# Reading a minibinder's interface with a cellulose-binding domain

Target, a cellulose binding domain-containing protein from Actinomycetes: MTGACSATIETTNSWPGGFQSNVTVRAGGSAVNGWTVKWTWPSGQTISSLWNGTQSVSGSSVTVRNADYNGSIAAGGSTMFGFTANGIAATPTATCTTP

Starting binder, 64 residues: GFTKREMDQAMMLASLFQARSGSKKMQRMFRRVARAKQKDPLSRRAHRLMRRMMRQMMREMLAQ

Predicted starting complex, target first:
């Protein structure tokens, strides 16, 4: 079993009807080999474009899995993915799990 | 052209640069690339816009 991970969403740009965010995925005290980040949009936002990850969406719930090339994170290290979305900018609390 | 991995990693790099620099020109170019990717990922248009954005980023980095 690998160690815990965390994910933080930060808005880097916004405009009427849309916004752009980066998400930092951090390994804790143990290396991570594969990660899944999940969050729920509070106000009907939708992702329009996403990079460095693979998304799946159910209603307001978003799941992003690592890409083929960024699933391994050294202990104490981090990786990132990003997206643009429609709606008013929000930074919901995201969860991070490992297999 | 760019592979999917290269396009995504370039997007990530450009997003970090624009966030630190605050460059409005980079922000506008980034949105155009993201929109082109949404319509047709890896299209010739998306590739052309990406090259233009990366070149602009280089210019702004050298000017610092």
């Amino acid at each position: 079993m690998t160690g815990a991970c965390s994910a933080t969403i930060e808005t880097t740009n916004s405009w009427p009807g849309g916004f752009q965010s980066n998400v930092t995925v951090r390994a804790g005290g143990s290396a991570v080999n594969g990660w899944t980040v999940k969050w729920t949009w509070p106000s009907g936002q939708t992702i329009s474009s996403l990079w460095n990850g693979t998304q799946s969406v159910s209603g307001s719930s978003v799941t992003v899995r690592n890409a083929d090339y960024n699933g391994s994170i050294a202990a104490g290290g981090s990786t990132m993915f990003g997206f643009t979305a429609n709606g008013i900018a929000a930074t919901p609390t995201a969860t991070c799990t490992t297999p | 052209g760019f592979t999917k991995r290269e396009m995504d990693q370039a997007m990530m790099l450009a997003s970090l640069f624009q966030a630190r620099s605050g460059s409005k020109k980079m922000q506008r170019m980034f949105r155009r690339v993201a929109r082109a990717k949404q319509k047709d990922p890896l299209s010739r248009r998306a590739h052309r816009l990406m090259r233009r954005m990366m070149r602009q980023m280089m210019r702004e980095m050298l000017a610092q």

Two binder helices lay across a mostly β-strand surface. The first met target W51, N52, Y69, N22, M80, F81, Q20 and T12; the second reached target N13, W15, Q20, W51 and S48.

All structures and binding effects here were computed, not measured. Each step mutated the parent sequence, meaning the best design so far, and was compared with it.

## 1. D8E

D8E was predicted to bind far worse. Binder D8 had rested against target W51 and N52, hydrogen bonding to the N52 backbone. Glutamate, one carbon longer, touched target Y69 instead, and the binder shifted, pulling its M11 off target W51. The backbone bond probably needed aspartate's shorter reach.

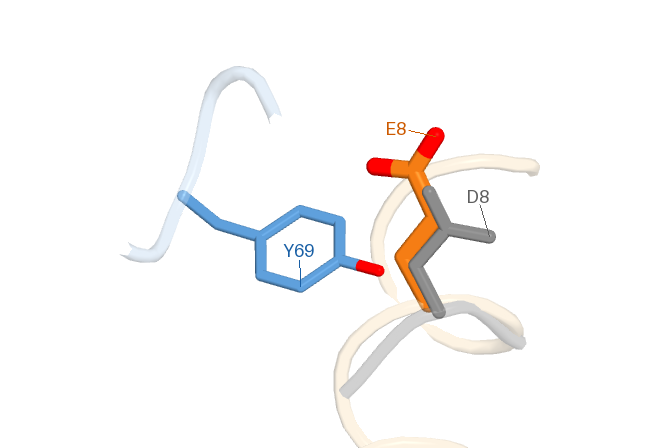
D8E near target Y69, with the old binder laid onto the new pose, the old side chain gray, the new one orange and target residues blue. Throughout, dashed lines are the polar contacts of just the one model drawn; the discussion ignores those that don't recur across predictions.

## 2. M12Q+S15T+A19Q

Predicted binding stayed about the same with M12Q+S15T+A19Q. Binder M12 had nestled among target N22, W51, M80 and F81; glutamine kept M80 and hydrogen bonded to N22. Binder T15 bonded to target Q20 rather than N22, and both it and Q19 touched target T12. Gains and losses may have cancelled, and the parent stayed.

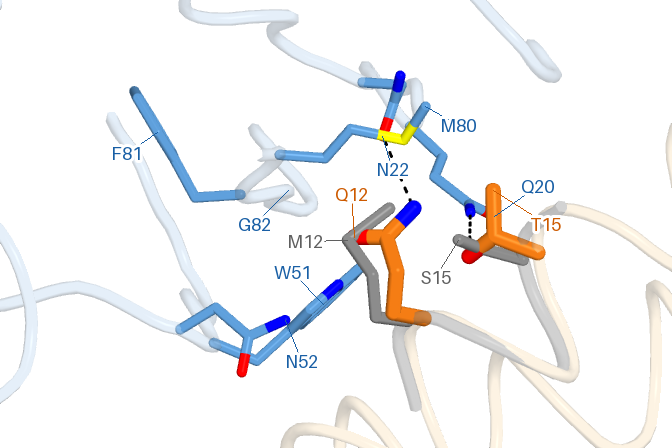
M12Q and S15T beside target Q20, N22, W51, M80 and F81.

## 3. A19E

A19E made little difference to predicted binding. Like alanine, the glutamate touched target T12, but it also brought a negative charge near target E10. Any repulsion was apparently small or offset, and the mutation was not kept.

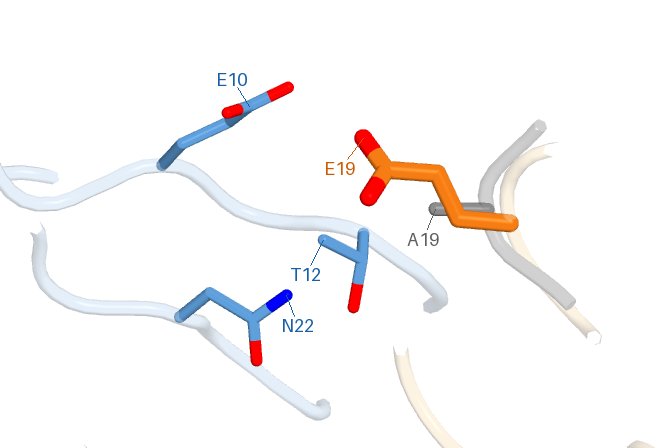
A19E with target E10, T12 and N22.

## 4. M12K

With M12K, the design was predicted to bind far worse. Of methionine's partners on the target, lysine retained only M80, losing N22, W51 and F81. Since neutral glutamine had been tolerated in step 2, albeit alongside other mutations, the likely problem was a charge in this largely nonpolar patch.

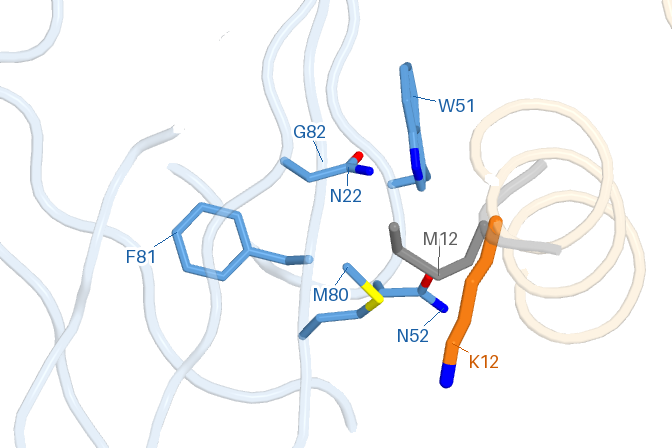
M12K among target N22, W51, M80 and F81.

## 5. Q9E+Q18E+A34S

Q9E+Q18E+A34S gave far worse predicted binding. Binder position 9 left target Y69, position 18 switched its hydrogen bond from target Q20 to N13, and S34 only grazed the surface, as alanine had. Binder M12 and S15 also lost target N22, and binder L16 lost target M80. The first helix seemed less well seated, though no single mutation could be blamed.

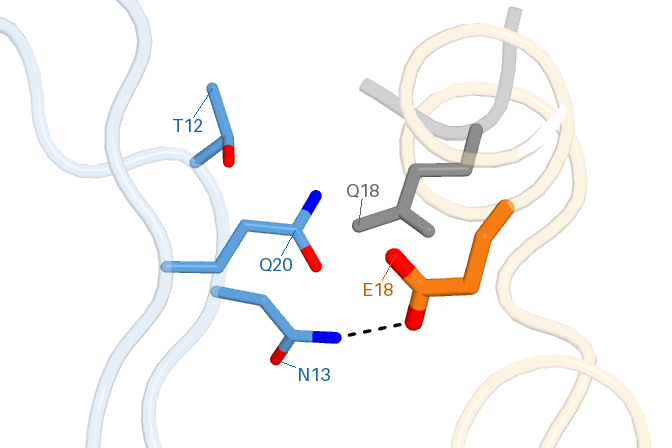
Q18E near target T12, N13 and Q20.

## 6. S15T+Q18M+Q27M

S15T+Q18M+Q27M was predicted to bind better and became the parent sequence. Binder T15 kept serine's hydrogen bond to target N22 and, with its extra methyl group, also pressed against target Q20 and W51. Binder M27 reached target W15 as well as N13, while M18 gave up the bond to target Q20. Binder D8 gained a bond to target Y69. Added nonpolar contact with the tryptophans plausibly helped, but the three mutations were not separated.

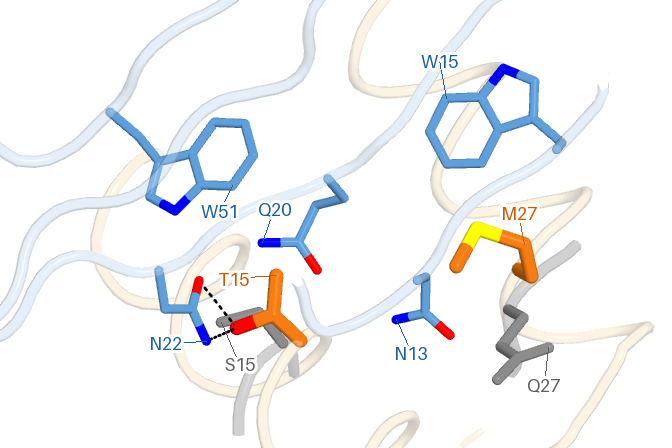
S15T and Q27M with target N13, W15, Q20, N22 and W51.

## 7. R31W

R31W was predicted to bind far worse. Tryptophan lay against target W15, as arginine had, but binder K37 lost the hydrogen bond it made in the parent to the backbone of target L50. Arginine can put a positive charge over an aromatic ring, a cation–π interaction that a second ring could not supply.

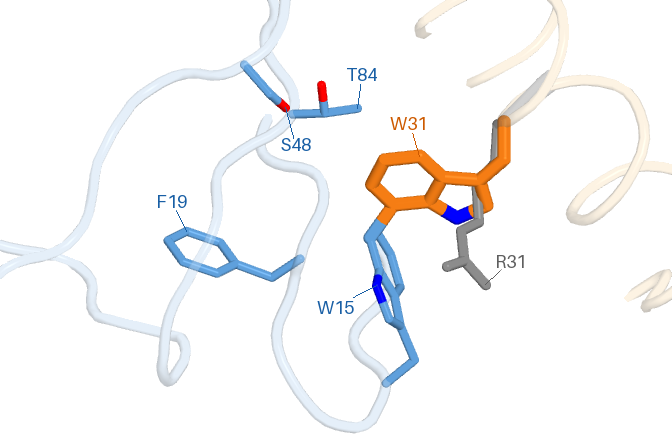
R31W with target W15, F19, S48 and T84.

## 8. D8P+M12Q+Q38E

Predicted binding was far worse for D8P+M12Q+Q38E, and the binder could not be placed reliably. The mutations struck three contact points: binder D8 at target W51, N52 and Y69, M12 in the nonpolar patch, and Q38 at target S48. Proline also tends to disrupt helices, but its share of the loss was unknown.

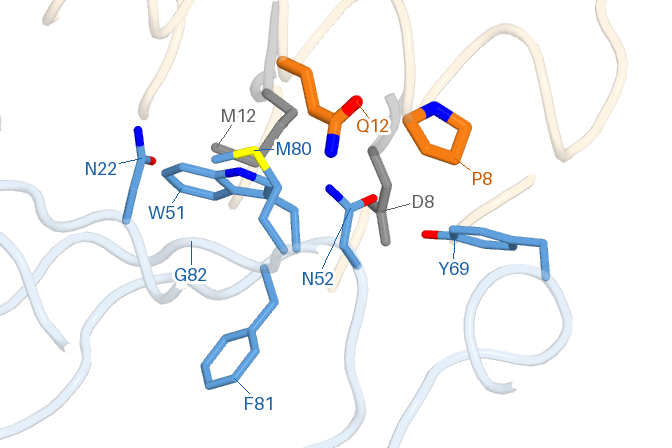
M12Q and D8P with target N22, W51, N52, Y69 and M80.

## 9. M27L

M27L was predicted to bind better, and it joined the parent sequence. Leucine touched the same target residues as methionine, N13 and W15, so the contacts alone did not explain the gain. Its branched, less flexible side chain may have fitted the tryptophan more snugly.

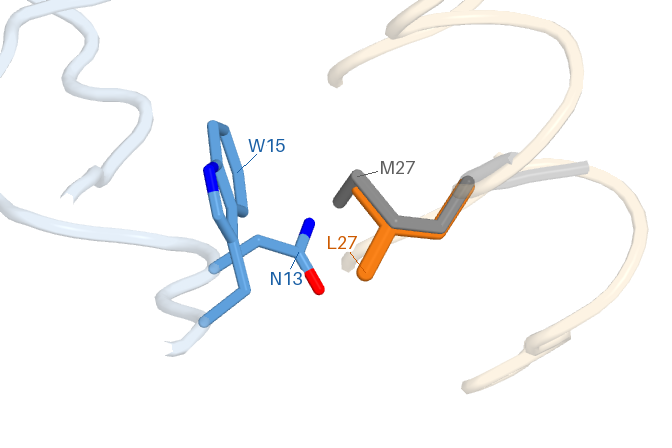
M27L beside target N13 and W15.

## 10. M11F+L16V+Q38A

The M11F+L16V+Q38A variant was predicted to bind far worse. Binder F11 still met target W51, but the shorter V16 no longer reached target M80, and A38 lost glutamine's hydrogen bond to the target S48 backbone. The bond from binder K37 to target L50 disappeared too. Trimming contacts on both helices could account for the drop.

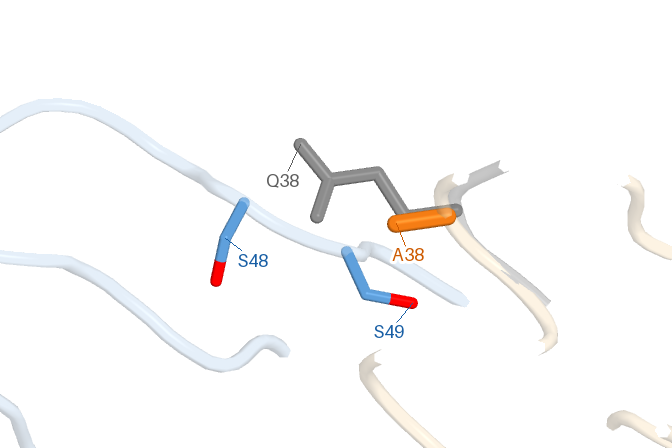
Q38A near target S48 and S49.

## 11. R31Q

R31Q was predicted to bind worse. Glutamine preserved the contact with target W15, yet it is shorter than arginine and uncharged. As in step 7, merely touching that ring seemed insufficient.

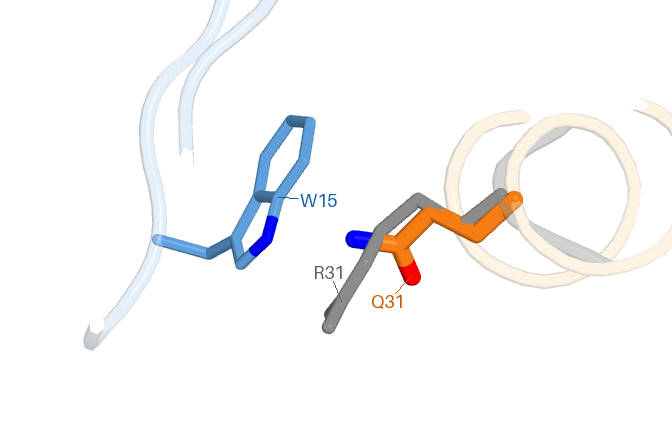
R31Q against target W15.

## 12. A34E

A34E led to worse predicted binding. Binder A34 had only brushed target S49 and T84; glutamate leaned on both and hydrogen bonded to target S48 and T84. However, binder K37 lost its bond to target L50. The new bonds may not have repaid that loss and the cost of stripping water from a carboxylate.

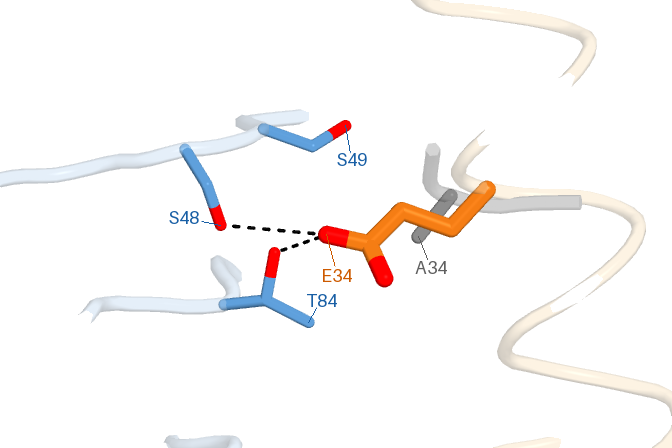
A34E with target S48, S49 and T84.

## 13. Q9K+M11G+R31E

Q9K+M11G+R31E was predicted to bind far worse. The binder adopted a different pose, in which its K9 and G11 had no consistent partners and its E31 met target W51 instead of W15. Glycine removed the methionine that had covered W51, and glutamate reversed the charge beside W15; either could have unseated the binder.

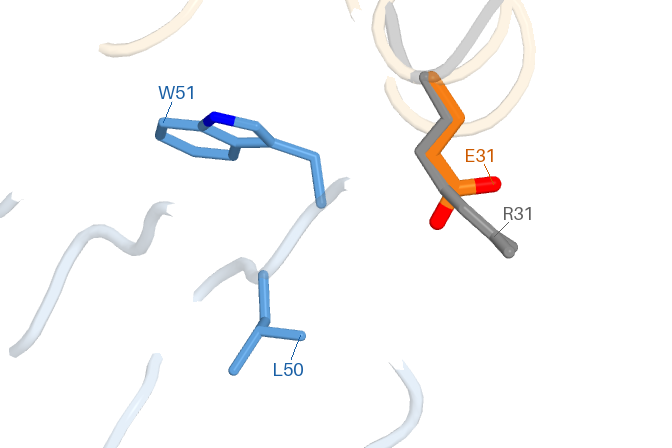
R31E near target L50 and W51, with the old binder laid onto the new pose.

## 14. D8E+A34V+Q38F

For D8E+A34V+Q38F, predicted binding was far worse, and no dependable pose emerged. D8E had already been costly alone in step 1. Phenylalanine could not reproduce the side-chain hydrogen bonding of binder Q38 at target S48, and valine added bulk nearby, but their separate effects were unresolved.

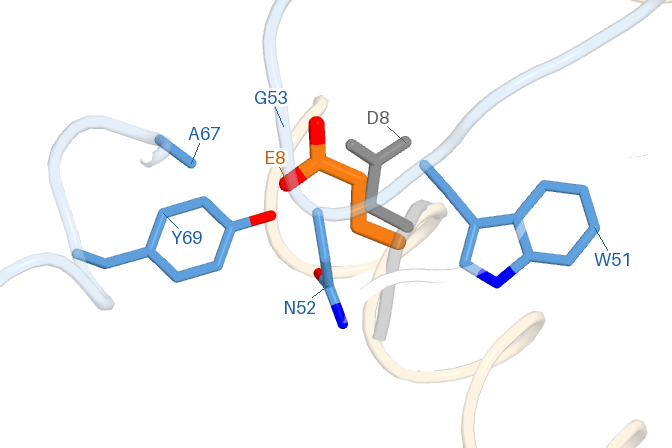
D8E near target W51, N52 and Y69, with the variant laid onto the earlier design's pose.

## 15. D8N+A19Q+K37E

D8N+A19Q+K37E was predicted to bind worse. Binder N8 kept aspartate's contacts with target W51, N52 and Y69, except for the N52 backbone bond. Binder E37 lost lysine's bond to the target L50 backbone. Binder Q19 gained a hydrogen bond to target E10, which apparently did not make up for losing both backbone bonds.

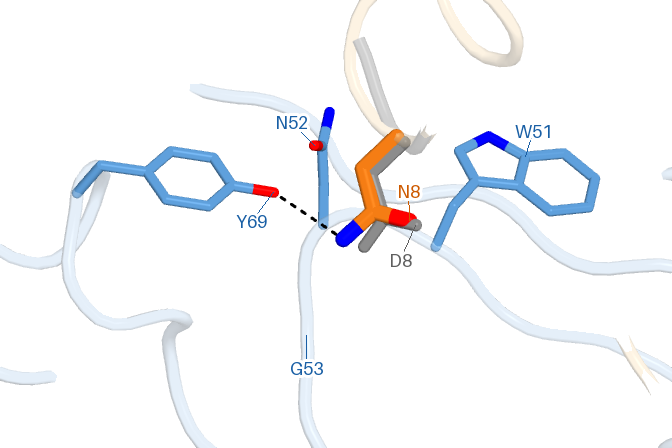
D8N with target W51, N52, G53 and Y69.

## 16. R31F

R31F was predicted to bind far worse. Binder R31 had lain against target W15, whereas the phenylalanine variant had no trustworthy placement to inspect. Together with the tryptophan and glutamine results, this suggested that arginine's charge, reach and flexibility mattered more than aromatic bulk.

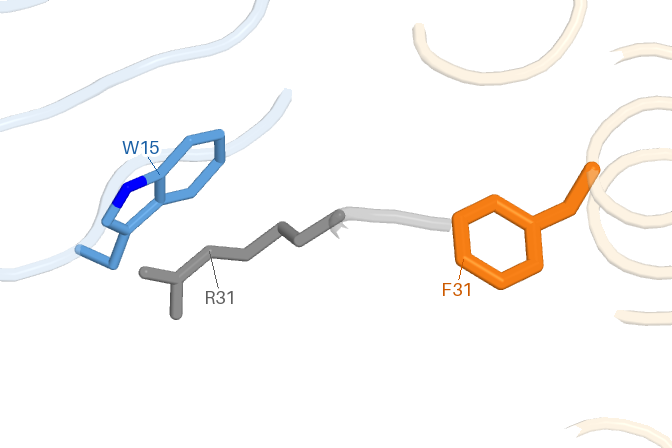
R31F near target W15, with the variant laid onto the earlier design's pose.

## What this target wants

The best design came from step 9 and carried S15T+Q18M+M27L, counting only the last change at each position; relative to the start, that was S15T+Q18M+Q27L. It was predicted to bind far better than the starting binder, with a confidently modelled interface.

Final sequence: GFTKREMDQAMMLATLFMARSGSKKMLRMFRRVARAKQKDPLSRRAHRLMRRMMRQMMREMLAQ

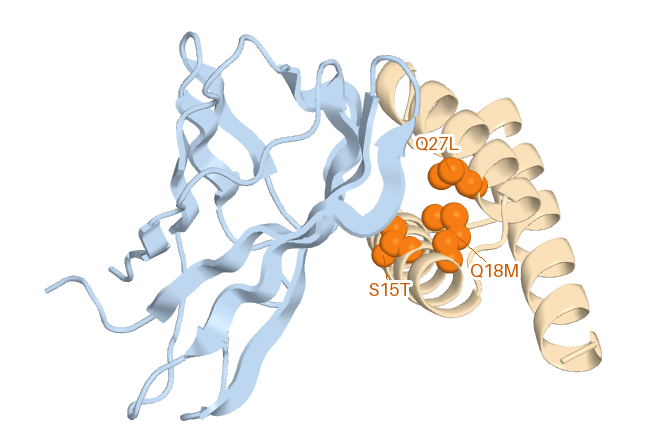
The whole final complex, with the target pale blue, the binder pale orange and side chains that differ from the start as orange spheres.

The predictions favored covering the target's two tryptophans. Around target W51, the binder used nonpolar M11, M12 and F30, plus T15, which also hydrogen bonded to target N22. Binder M12 and L16 covered target M80. At target W15, the favored pair was leucine at binder position 27 and arginine at 31.

Polar contacts framed that core. The predictions preferred a short aspartate at binder position 8, bonding to the target N52 backbone and Y69, with binder R5 also against Y69. Binder K37 and Q38 donated hydrogen bonds to the backbone of target L50 and S48, though both were only ever mutated in combination. Binder position 19 seemed tolerant.

The predictions argued against lengthening binder D8, putting lysine at 12, replacing R31 with an aromatic or glutamine, and swapping the small A34 for glutamate. Extra hydrogen bonds did not guarantee better predicted binding, especially when an existing backbone bond was lost.